Side-chain substitutions in a minibinder against a Bacillota TetR protein

The starting design is a 92-residue minibinder that lays several β-strands and their loops against a largely helical surface of the regulatory protein TetR from Bacillota.

Target sequence: MGRKTNKMSPSEKILHTAFECLSARGYANVSMRNIADEAGVALSQLTYYYRNKETLFLEVIHLMMLQYLREIEKKLETAADTKQKLASLIEFFKDLLRDNPKLLKLFIDFTAQALWIPSFREHLDNLFHRLAELIERNLLTDTETANRYPGYSAQSVSKLILGALFGTSIQIILGSSRDDSLESLYLAESLLN

Starting design: SYFVRIDLPDGVIAILEVDSETKDVLSAEVTRNGEEIEDKIVIRVFPGKSAPIKYEVDGINYYIYFDSDYEAILLDKNGDEIPADIIVTVLN

Here is the predicted structure of the unmutated complex.
């Protein structure tokens, strides 16, 4: 069986290179020419596939979001009860911080850019909405869980959980001490127990 | 490694190479009616156990999500499942 190719297609190679450049240096510090040079393609070839840096970054983020949504949903679906579902969600964030911090750094950068770039903001708003729906659907439809937060909608609690996990993760990435950061994740878990 | 065939709507067939130990999708080849869809395949961009495989038919993007339980889901651009008769076959 021949390996299909030992090389990625041009569009695939460009996306892979863009991910590496953007996650390593940040959106503001990377140009289309930087990406083209690193990918080993002419700038005109790059712009044939992706008109500009915004379009290229959005495609990278879009593929990442699809992967994230499916991976989180699967972890929540395979857990047996609400307690295990929460533990799985916390574990997902711990694993991401440990094994693939580049991915979270790219999301943080995307969030910052989305404040000023309307197309990014639309995409991010959709992502956060879908993540909050996953949390609500899996963790807060249980009558016992809903009764723990009287006076608040399940949607509001889900947004708080998402915000706590995301904000804690940002602090972990920015901090030099790793031990204190794990306590913050345990506290987030206790918000539902 | 081993290979998995996924039969999708509109005469689309995906052949995935899967790592026997990690279950990662190592490569994908997508054809429509026997013709390769070269520039519409999204190969693993991010480290991890799985990634969507993108292809385009008639100007519309589709995303294949495959897992180690030999199940495949067809997604639209928003990540919503497109109901479809999907057949997954392990090739040995």
């Amino acid at each position: 069986m021949g390996r299909k190719t030992n090389k990625m297609s041009p569009s695939e190679k460009i996306l892979h290179t863009a991910f590496e450049c953007l996650s390593a240096r940040g959106y503001a510090n990377v140009s289309m020419r930087n990406i083209a040079d690193e990918a080993g393609v002419a700038l005109s070839q790059l712009t044939y596939y992706y008109r500009n840096k915004e379009t290229l970054f959005l495609e990278v983020i879009h593929l990442m979001m699809l992967q994230y949504l499916r991976e989180i949903e699967k972890k929540l679906e395979t857990a047996a009860d609400t307690k295990q579902k929460l533990a799985s969600l916390i574990e997902f964030f711990k694993d991401l911080l440990r094994d693939n911090p580049k991915l979270l750094k790219l999301f943080i950068d995307f969030t910052a850019q989305a404040l000023w770039i309307p197309s990014f903001r639309e995409h991010l708003d959709n992502l956060f909405h879908r993540l909050a729906e996953l949390i609500e659907r899996n963790l807060l439809t249980d009558t016992e869980t809903a009764n723990r937060y009287p006076g608040y909608s399940a949607q509001s609690v889900s947004k708080l959980i998402l915000g706590a996990l995301f904000g804690t993760s940002i602090q972990i990435i920015l901090g030099s001490s790793r031990d204190d950061s794990l306590e913050s994740l345990y506290l987030a878990e206790s918000l539902l127990n | 490694s081993y290979f998995v065939r996924i039969d999708l709507p509109d005469g689309v067939i995906a052949i995935l190479e899967v790592d026997s130990e990690t279950k990662d999708v190592l490569s994908a080849e997508v054809t429509r009616n026997g013709e390769e869809i070269e520039d519409k395949i999204v190969i693993r961009v991010f480290p991890g156990k799985s990634a969507p495989i993108k292809y385009e038919v008639d100007g519309i993007n589709y995303y294949i999500y495959f897992d180690s339980d030999y199940e495949a889901i067809l997604l639209d651009k928003n990540g919503d499942e497109i109901p479809a008769d999907i057949i997954v076959t392990v090739l040995n």

On binder strand 5, Ser50 and Pro52 meet target Gln67, and Lys54 forms a salt bridge with target Glu59. Strand 6 sets Tyr63 against target His62, Leu63 and Leu66, rests Tyr65 on target Arg70, and pairs Asp67 with target Lys74. In the binder's loops, Val45 touches target Phe19, Phe46 lies against target Gln67 and Leu103, and Asp80 pairs with target Arg130.

All structures and binding effects described here are computed, and however reasonable they look, none has been measured. Each round makes one substitution in the parent, the best design so far.

1. The loop substitution p.Arg44Lys leaves predicted binding essentially unchanged, and the parent stays. Arginine only grazes target Glu12, and lysine finds no lasting partner. The exchange preserves the positive charge at a position that appears to contribute little.

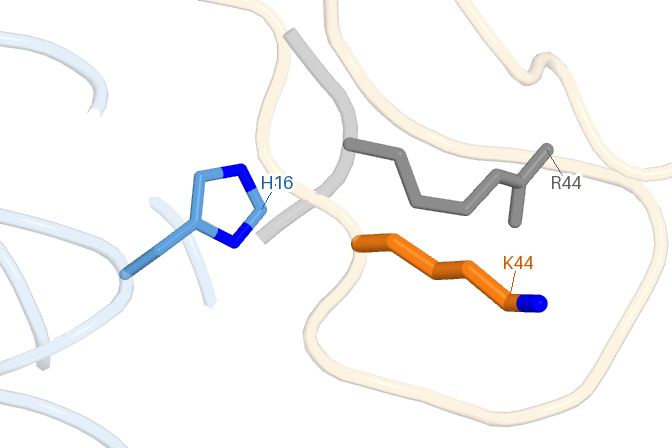
The p.Arg44Lys site near target His16, with the old side chain in gray, the new one in orange and the target in blue. Only one of the repeated predictions is pictured each time, with dashes for its possible hydrogen bonds; the description keeps to bonds found in a majority of the models.

2. With p.Ile43Phe, on strand 4, predicted binding is stronger. Isoleucine has no stable contact with the target, whereas phenylalanine packs against target Leu15, His16, Phe19 and Leu63. The larger, flat ring probably reaches a mostly nonpolar patch that the shorter, branched side chain cannot. This variant becomes the parent.

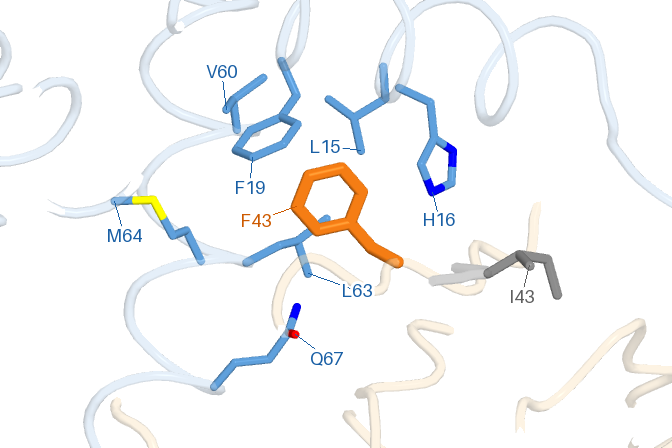
The p.Ile43Phe site with target Leu15, His16, Phe19, Val60, Leu63, Met64 and Gln67.

3. The modelled interface improves with the loop substitution p.Lys40Val. Lysine merely brushes target Ser9 and Glu12, while valine comes with a backbone hydrogen bond to that serine. Binder Asp39 and Phe46 gain contacts with target Tyr49 and Asn100, respectively, although binder Val45 loses a backbone hydrogen bond to target Gln67. A valine side chain cannot form hydrogen bonds, so it may act by shaping the loop. Val40 is carried forward.

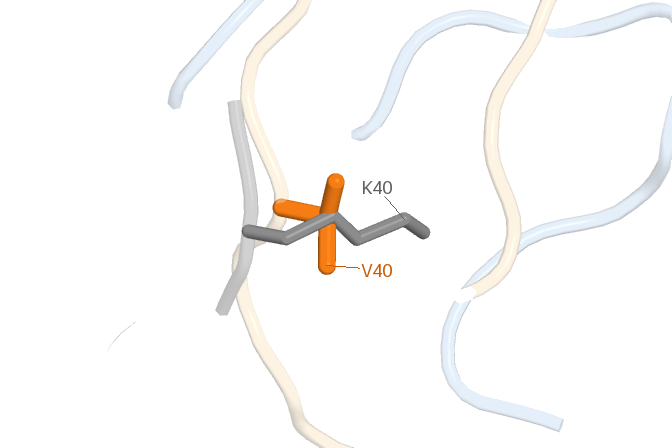
The p.Lys40Val site, with no target residue near enough to draw.

4. On strand 8, p.Thr89Glu has a neutral predicted effect and is not kept. Neither residue engages the target, so the added charge presumably lies too far from the interface to matter.

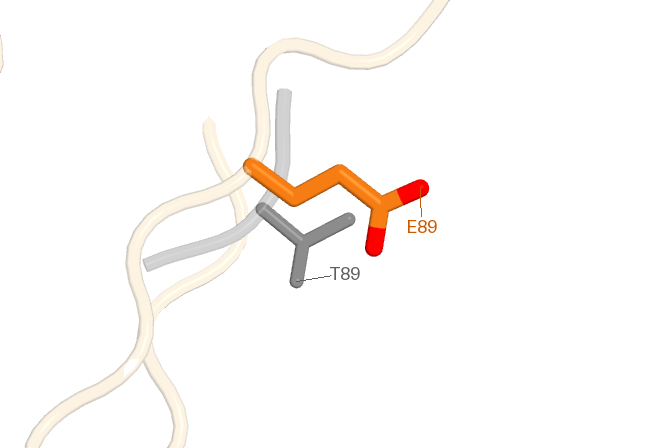
A close view of p.Thr89Glu, with no target residue in drawing range.

5. Computed binding holds about level after p.Val45Ile. In this loop, valine touches target Phe19 and Leu103, and isoleucine retains only the Phe19 contact. The extra carbon brings no apparent benefit, and the parent keeps valine.

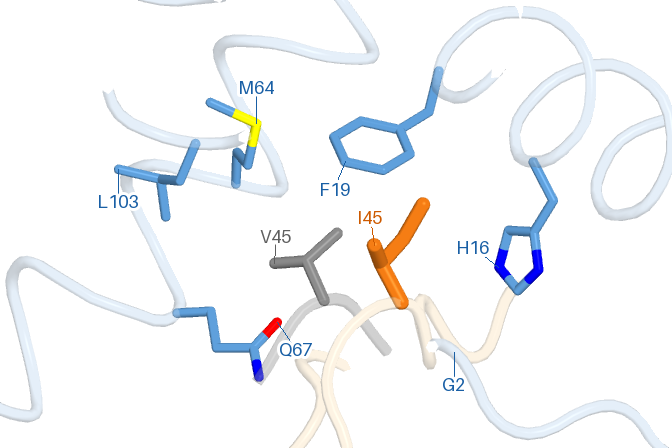
The p.Val45Ile site with target residues including Phe19, Met64, Gln67 and Leu103.

6. The loop substitution p.Glu36Ile is expected neither to help nor to hurt. Neither side chain holds a contact with the target. Elsewhere, binder Phe43 and Val45 gain backbone hydrogen bonds to target Gln67 as binder Ser50 loses one, and some packing shifts. These changes may offset one another, and the parent stands.

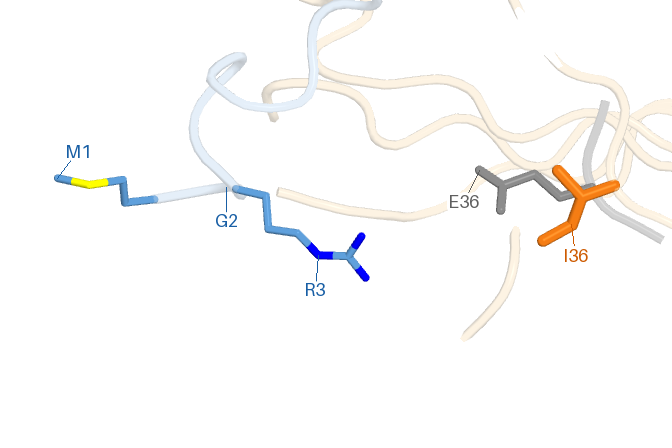
The p.Glu36Ile site beside target Met1, Gly2 and Arg3.

7. An aromatic residue at the same position, p.Glu36Phe, makes little difference to predicted binding. Like glutamate, the ring finds no steady partner. A backbone hydrogen bond to target Gln67 is gained at binder Val45 and lost at binder Ser50. Glu36 remains.

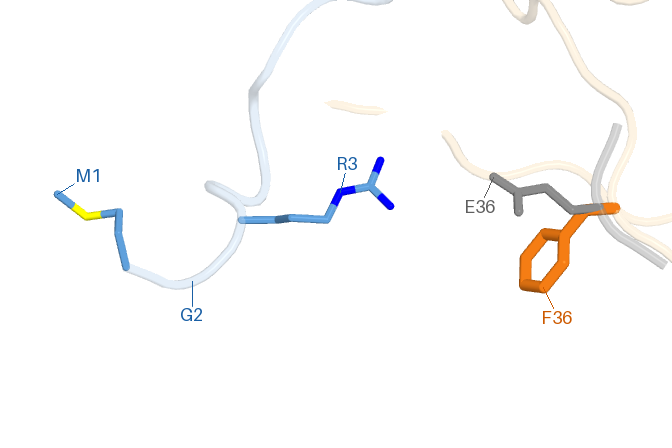
Target Met1, Gly2 and Arg3 around the p.Glu36Phe site.

8. Computed binding goes down with p.Lys54Tyr, on strand 5. Lysine forms a salt bridge with target Glu59, which neutral tyrosine cannot reproduce, and the ring makes no lasting contact in its place. Binder Tyr63 and Leu75 also lose their packing against target His62 and Arg70, respectively. The missing charge pair is a likely cause, and the parent retains lysine.

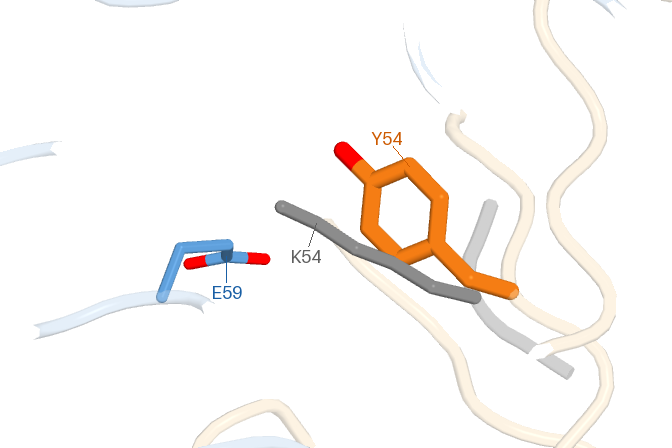
The p.Lys54Tyr site with target Glu59.

9. After p.Lys77Gln, in a loop, the modelled interface is about as good as before. Both residues make a backbone hydrogen bond with target His62, which suggests that this link does not need the charge. Contacts elsewhere rearrange as in round 6, and the substitution is set aside.

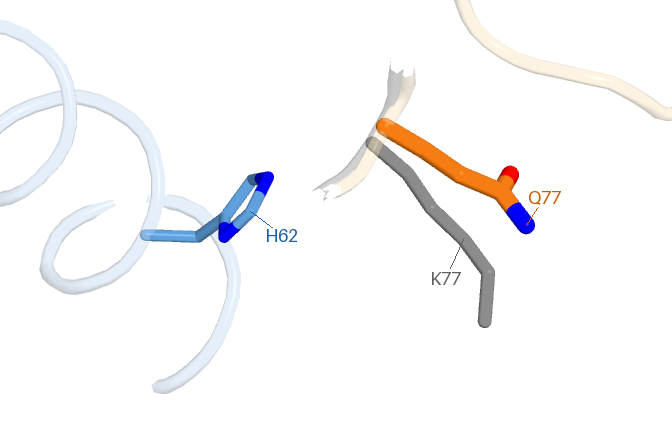
The p.Lys77Gln site with target His62.

10. Shortening an acidic loop residue through p.Glu36Asp has no appreciable predicted effect, so the parent is unchanged. Neither acid settles on the target, and binder Leu75 loses its contact with target Arg70 at no evident cost. Position 36 thus seems indifferent to branched, aromatic and acidic side chains.

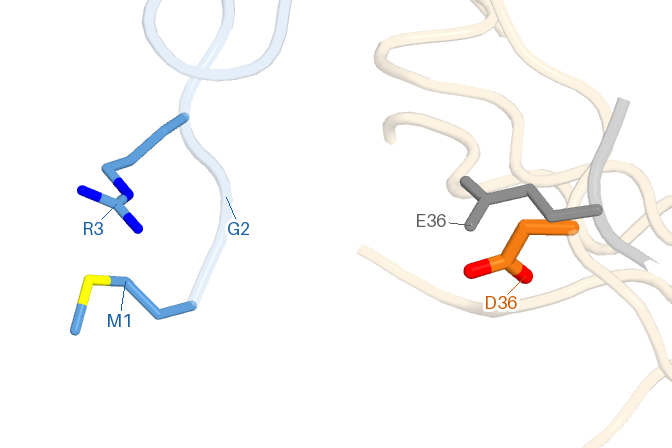
The p.Glu36Asp site near target Met1, Gly2 and Arg3.

11. For p.Ala28Tyr, on strand 3, the predicted effect is negative. Alanine makes no steady contact, whereas tyrosine packs against target Lys4, shares a backbone-to-backbone hydrogen bond with it, and hydrogen-bonds to target Glu12. Binder Val45 also gains contacts with target Gln67, but binder Asp39 and Phe46 part from target Tyr49 and Asn100. The contacts do not clearly explain the result, and new interactions alone are no assurance of a better design. Alanine stays.

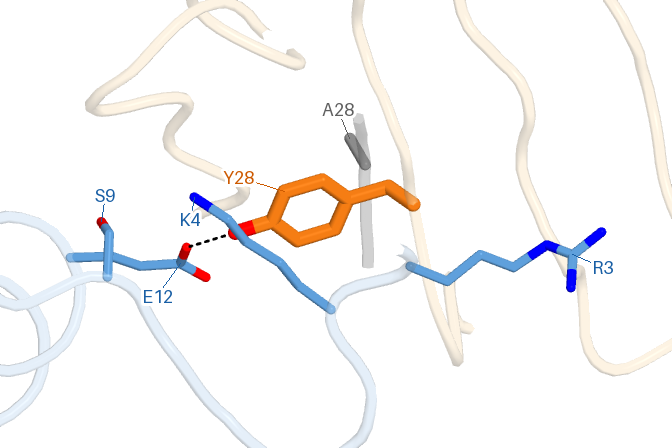
The p.Ala28Tyr site with target Arg3, Lys4, Ser9 and Glu12.

12. Predicted binding is much the same with the neighbouring substitution p.Glu29Gln, which is not adopted. Glu29 pairs with target Lys4 in the starting design but has no stable partner in the current parent, and glutamine has none either. Removing the charge therefore seems to cost little, even though binder Asp39 loses touch with target Tyr49.

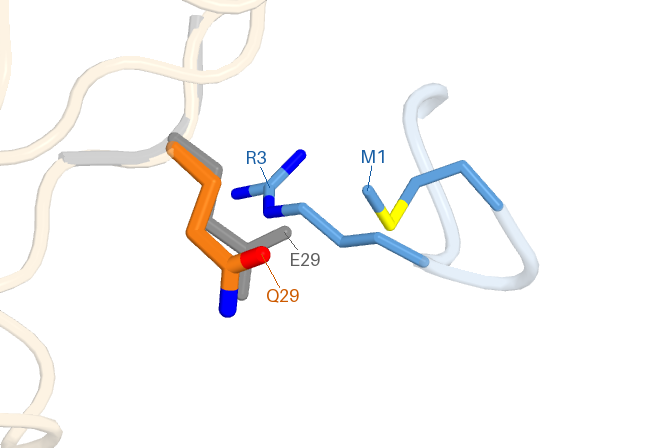
The p.Glu29Gln site with target Met1 and Arg3.

13. On strand 4, p.Phe43Leu makes the modelled interface deteriorate sharply. In the parent, the ring contacts target Leu15, His16, Phe19, Val60, Leu63 and Met64, of which leucine reaches only Leu63. Binder Asp39, Phe46 and Leu75 lose contacts too. Hydrophobicity alone appears insufficient without the reach and breadth of the ring, and Phe43 is retained.

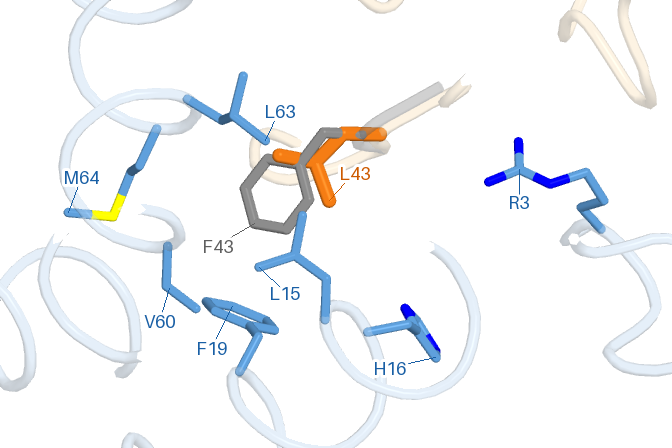
The p.Phe43Leu site with target residues including Leu15, His16, Phe19, Val60, Leu63 and Met64.

14. Adding a hydroxyl to that ring, p.Phe43Tyr, is expected to hurt. Of phenylalanine's partners, tyrosine keeps only target Leu15 and Leu63. Hydrogen bonds from binder Val40 to target Ser9 and from binder Tyr65 to target Glu71 disappear, as does the packing of binder Asp39 against target Tyr49. The hydroxyl may be difficult to accommodate among nonpolar side chains, displacing the ring. The parent again keeps phenylalanine.

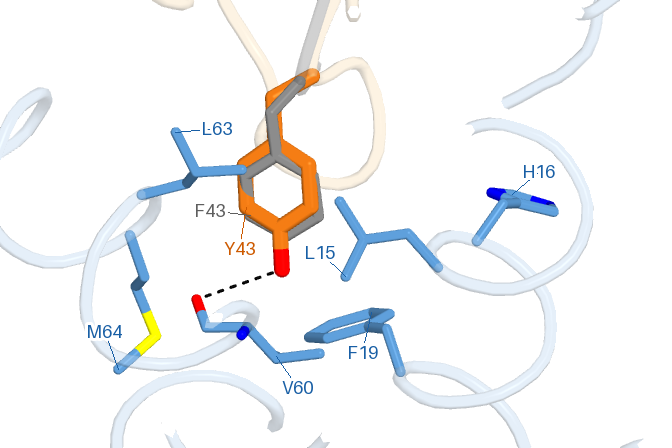
The p.Phe43Tyr site with target Leu15, His16, Phe19, Val60, Leu63 and Met64.

15. With p.Pro52Ile, on strand 5, predicted binding is far stronger. Proline rests against target Gln67 alone, while isoleucine also reaches target Leu66. Binder Val45 and Ser50 gain hydrogen bonds to target Gln67, and Val45 packs against it as well, although binder Asp39, Phe46 and Leu75 give up some packing. Isoleucine offers more nonpolar surface, restores a backbone NH and generally suits a β-strand better than proline, so both packing and strand geometry may contribute. The substitution is kept.

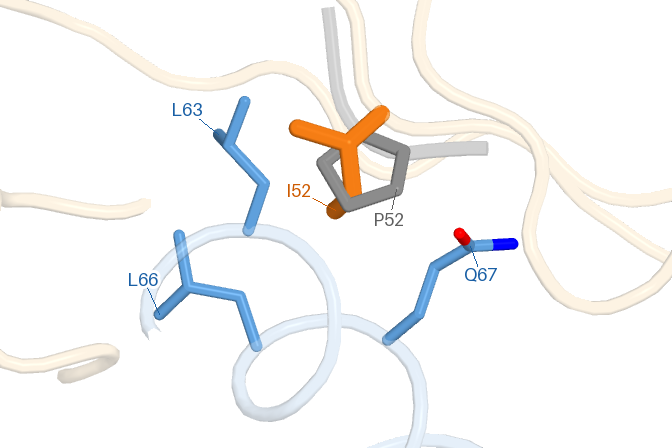
The p.Pro52Ile site with target Leu63, Leu66 and Gln67.

The best design overall combines p.Lys40Val, p.Ile43Phe and p.Pro52Ile. Its predicted binding is far stronger than that of the starting design, and its interface is modelled with confidence.

Final design: SYFVRIDLPDGVIAILEVDSETKDVLSAEVTRNGEEIEDVIVFRVFPGKSAIIKYEVDGINYYIYFDSDYEAILLDKNGDEIPADIIVTVLN

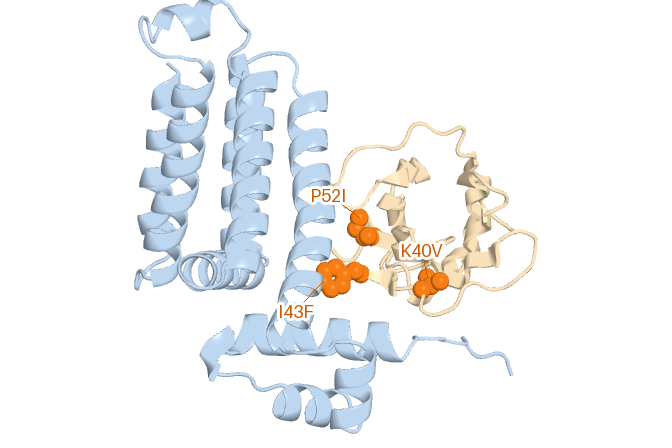
The whole final complex, with the target in pale blue, the binder in pale orange and the side chains that differ from the start as orange spheres.

Against this target, the predictions favor well-fitted nonpolar side chains bordered by polar contacts. Binder position 43 does best with phenylalanine, which in the final model lies against target Phe19, Leu63 and Met64. Position 52 favors isoleucine against target Leu66 and Gln67, position 40 favors valine with a backbone link to target Ser9, and position 54 favors a positive lysine opposite target Glu59.

The final model also rests on residues that no round varies, so their individual worth is untested. Binder Phe46, Tyr63 and Tyr65 supply aromatic packing, Ser50 hydrogen-bonds to target Gln67 and Glu71, and the binder acids Asp67 and Asp80 pair with target Lys74 and Arg130.

The substitutions tried at binder positions 29, 36, 44, 45, 77 and 89 make little computed difference. The predictions argue against a smaller aliphatic residue or a hydroxyl-bearing ring at 43, proline at 52, trading the charge at 54 for tyrosine, and replacing the small alanine at 28 with a bulky tyrosine.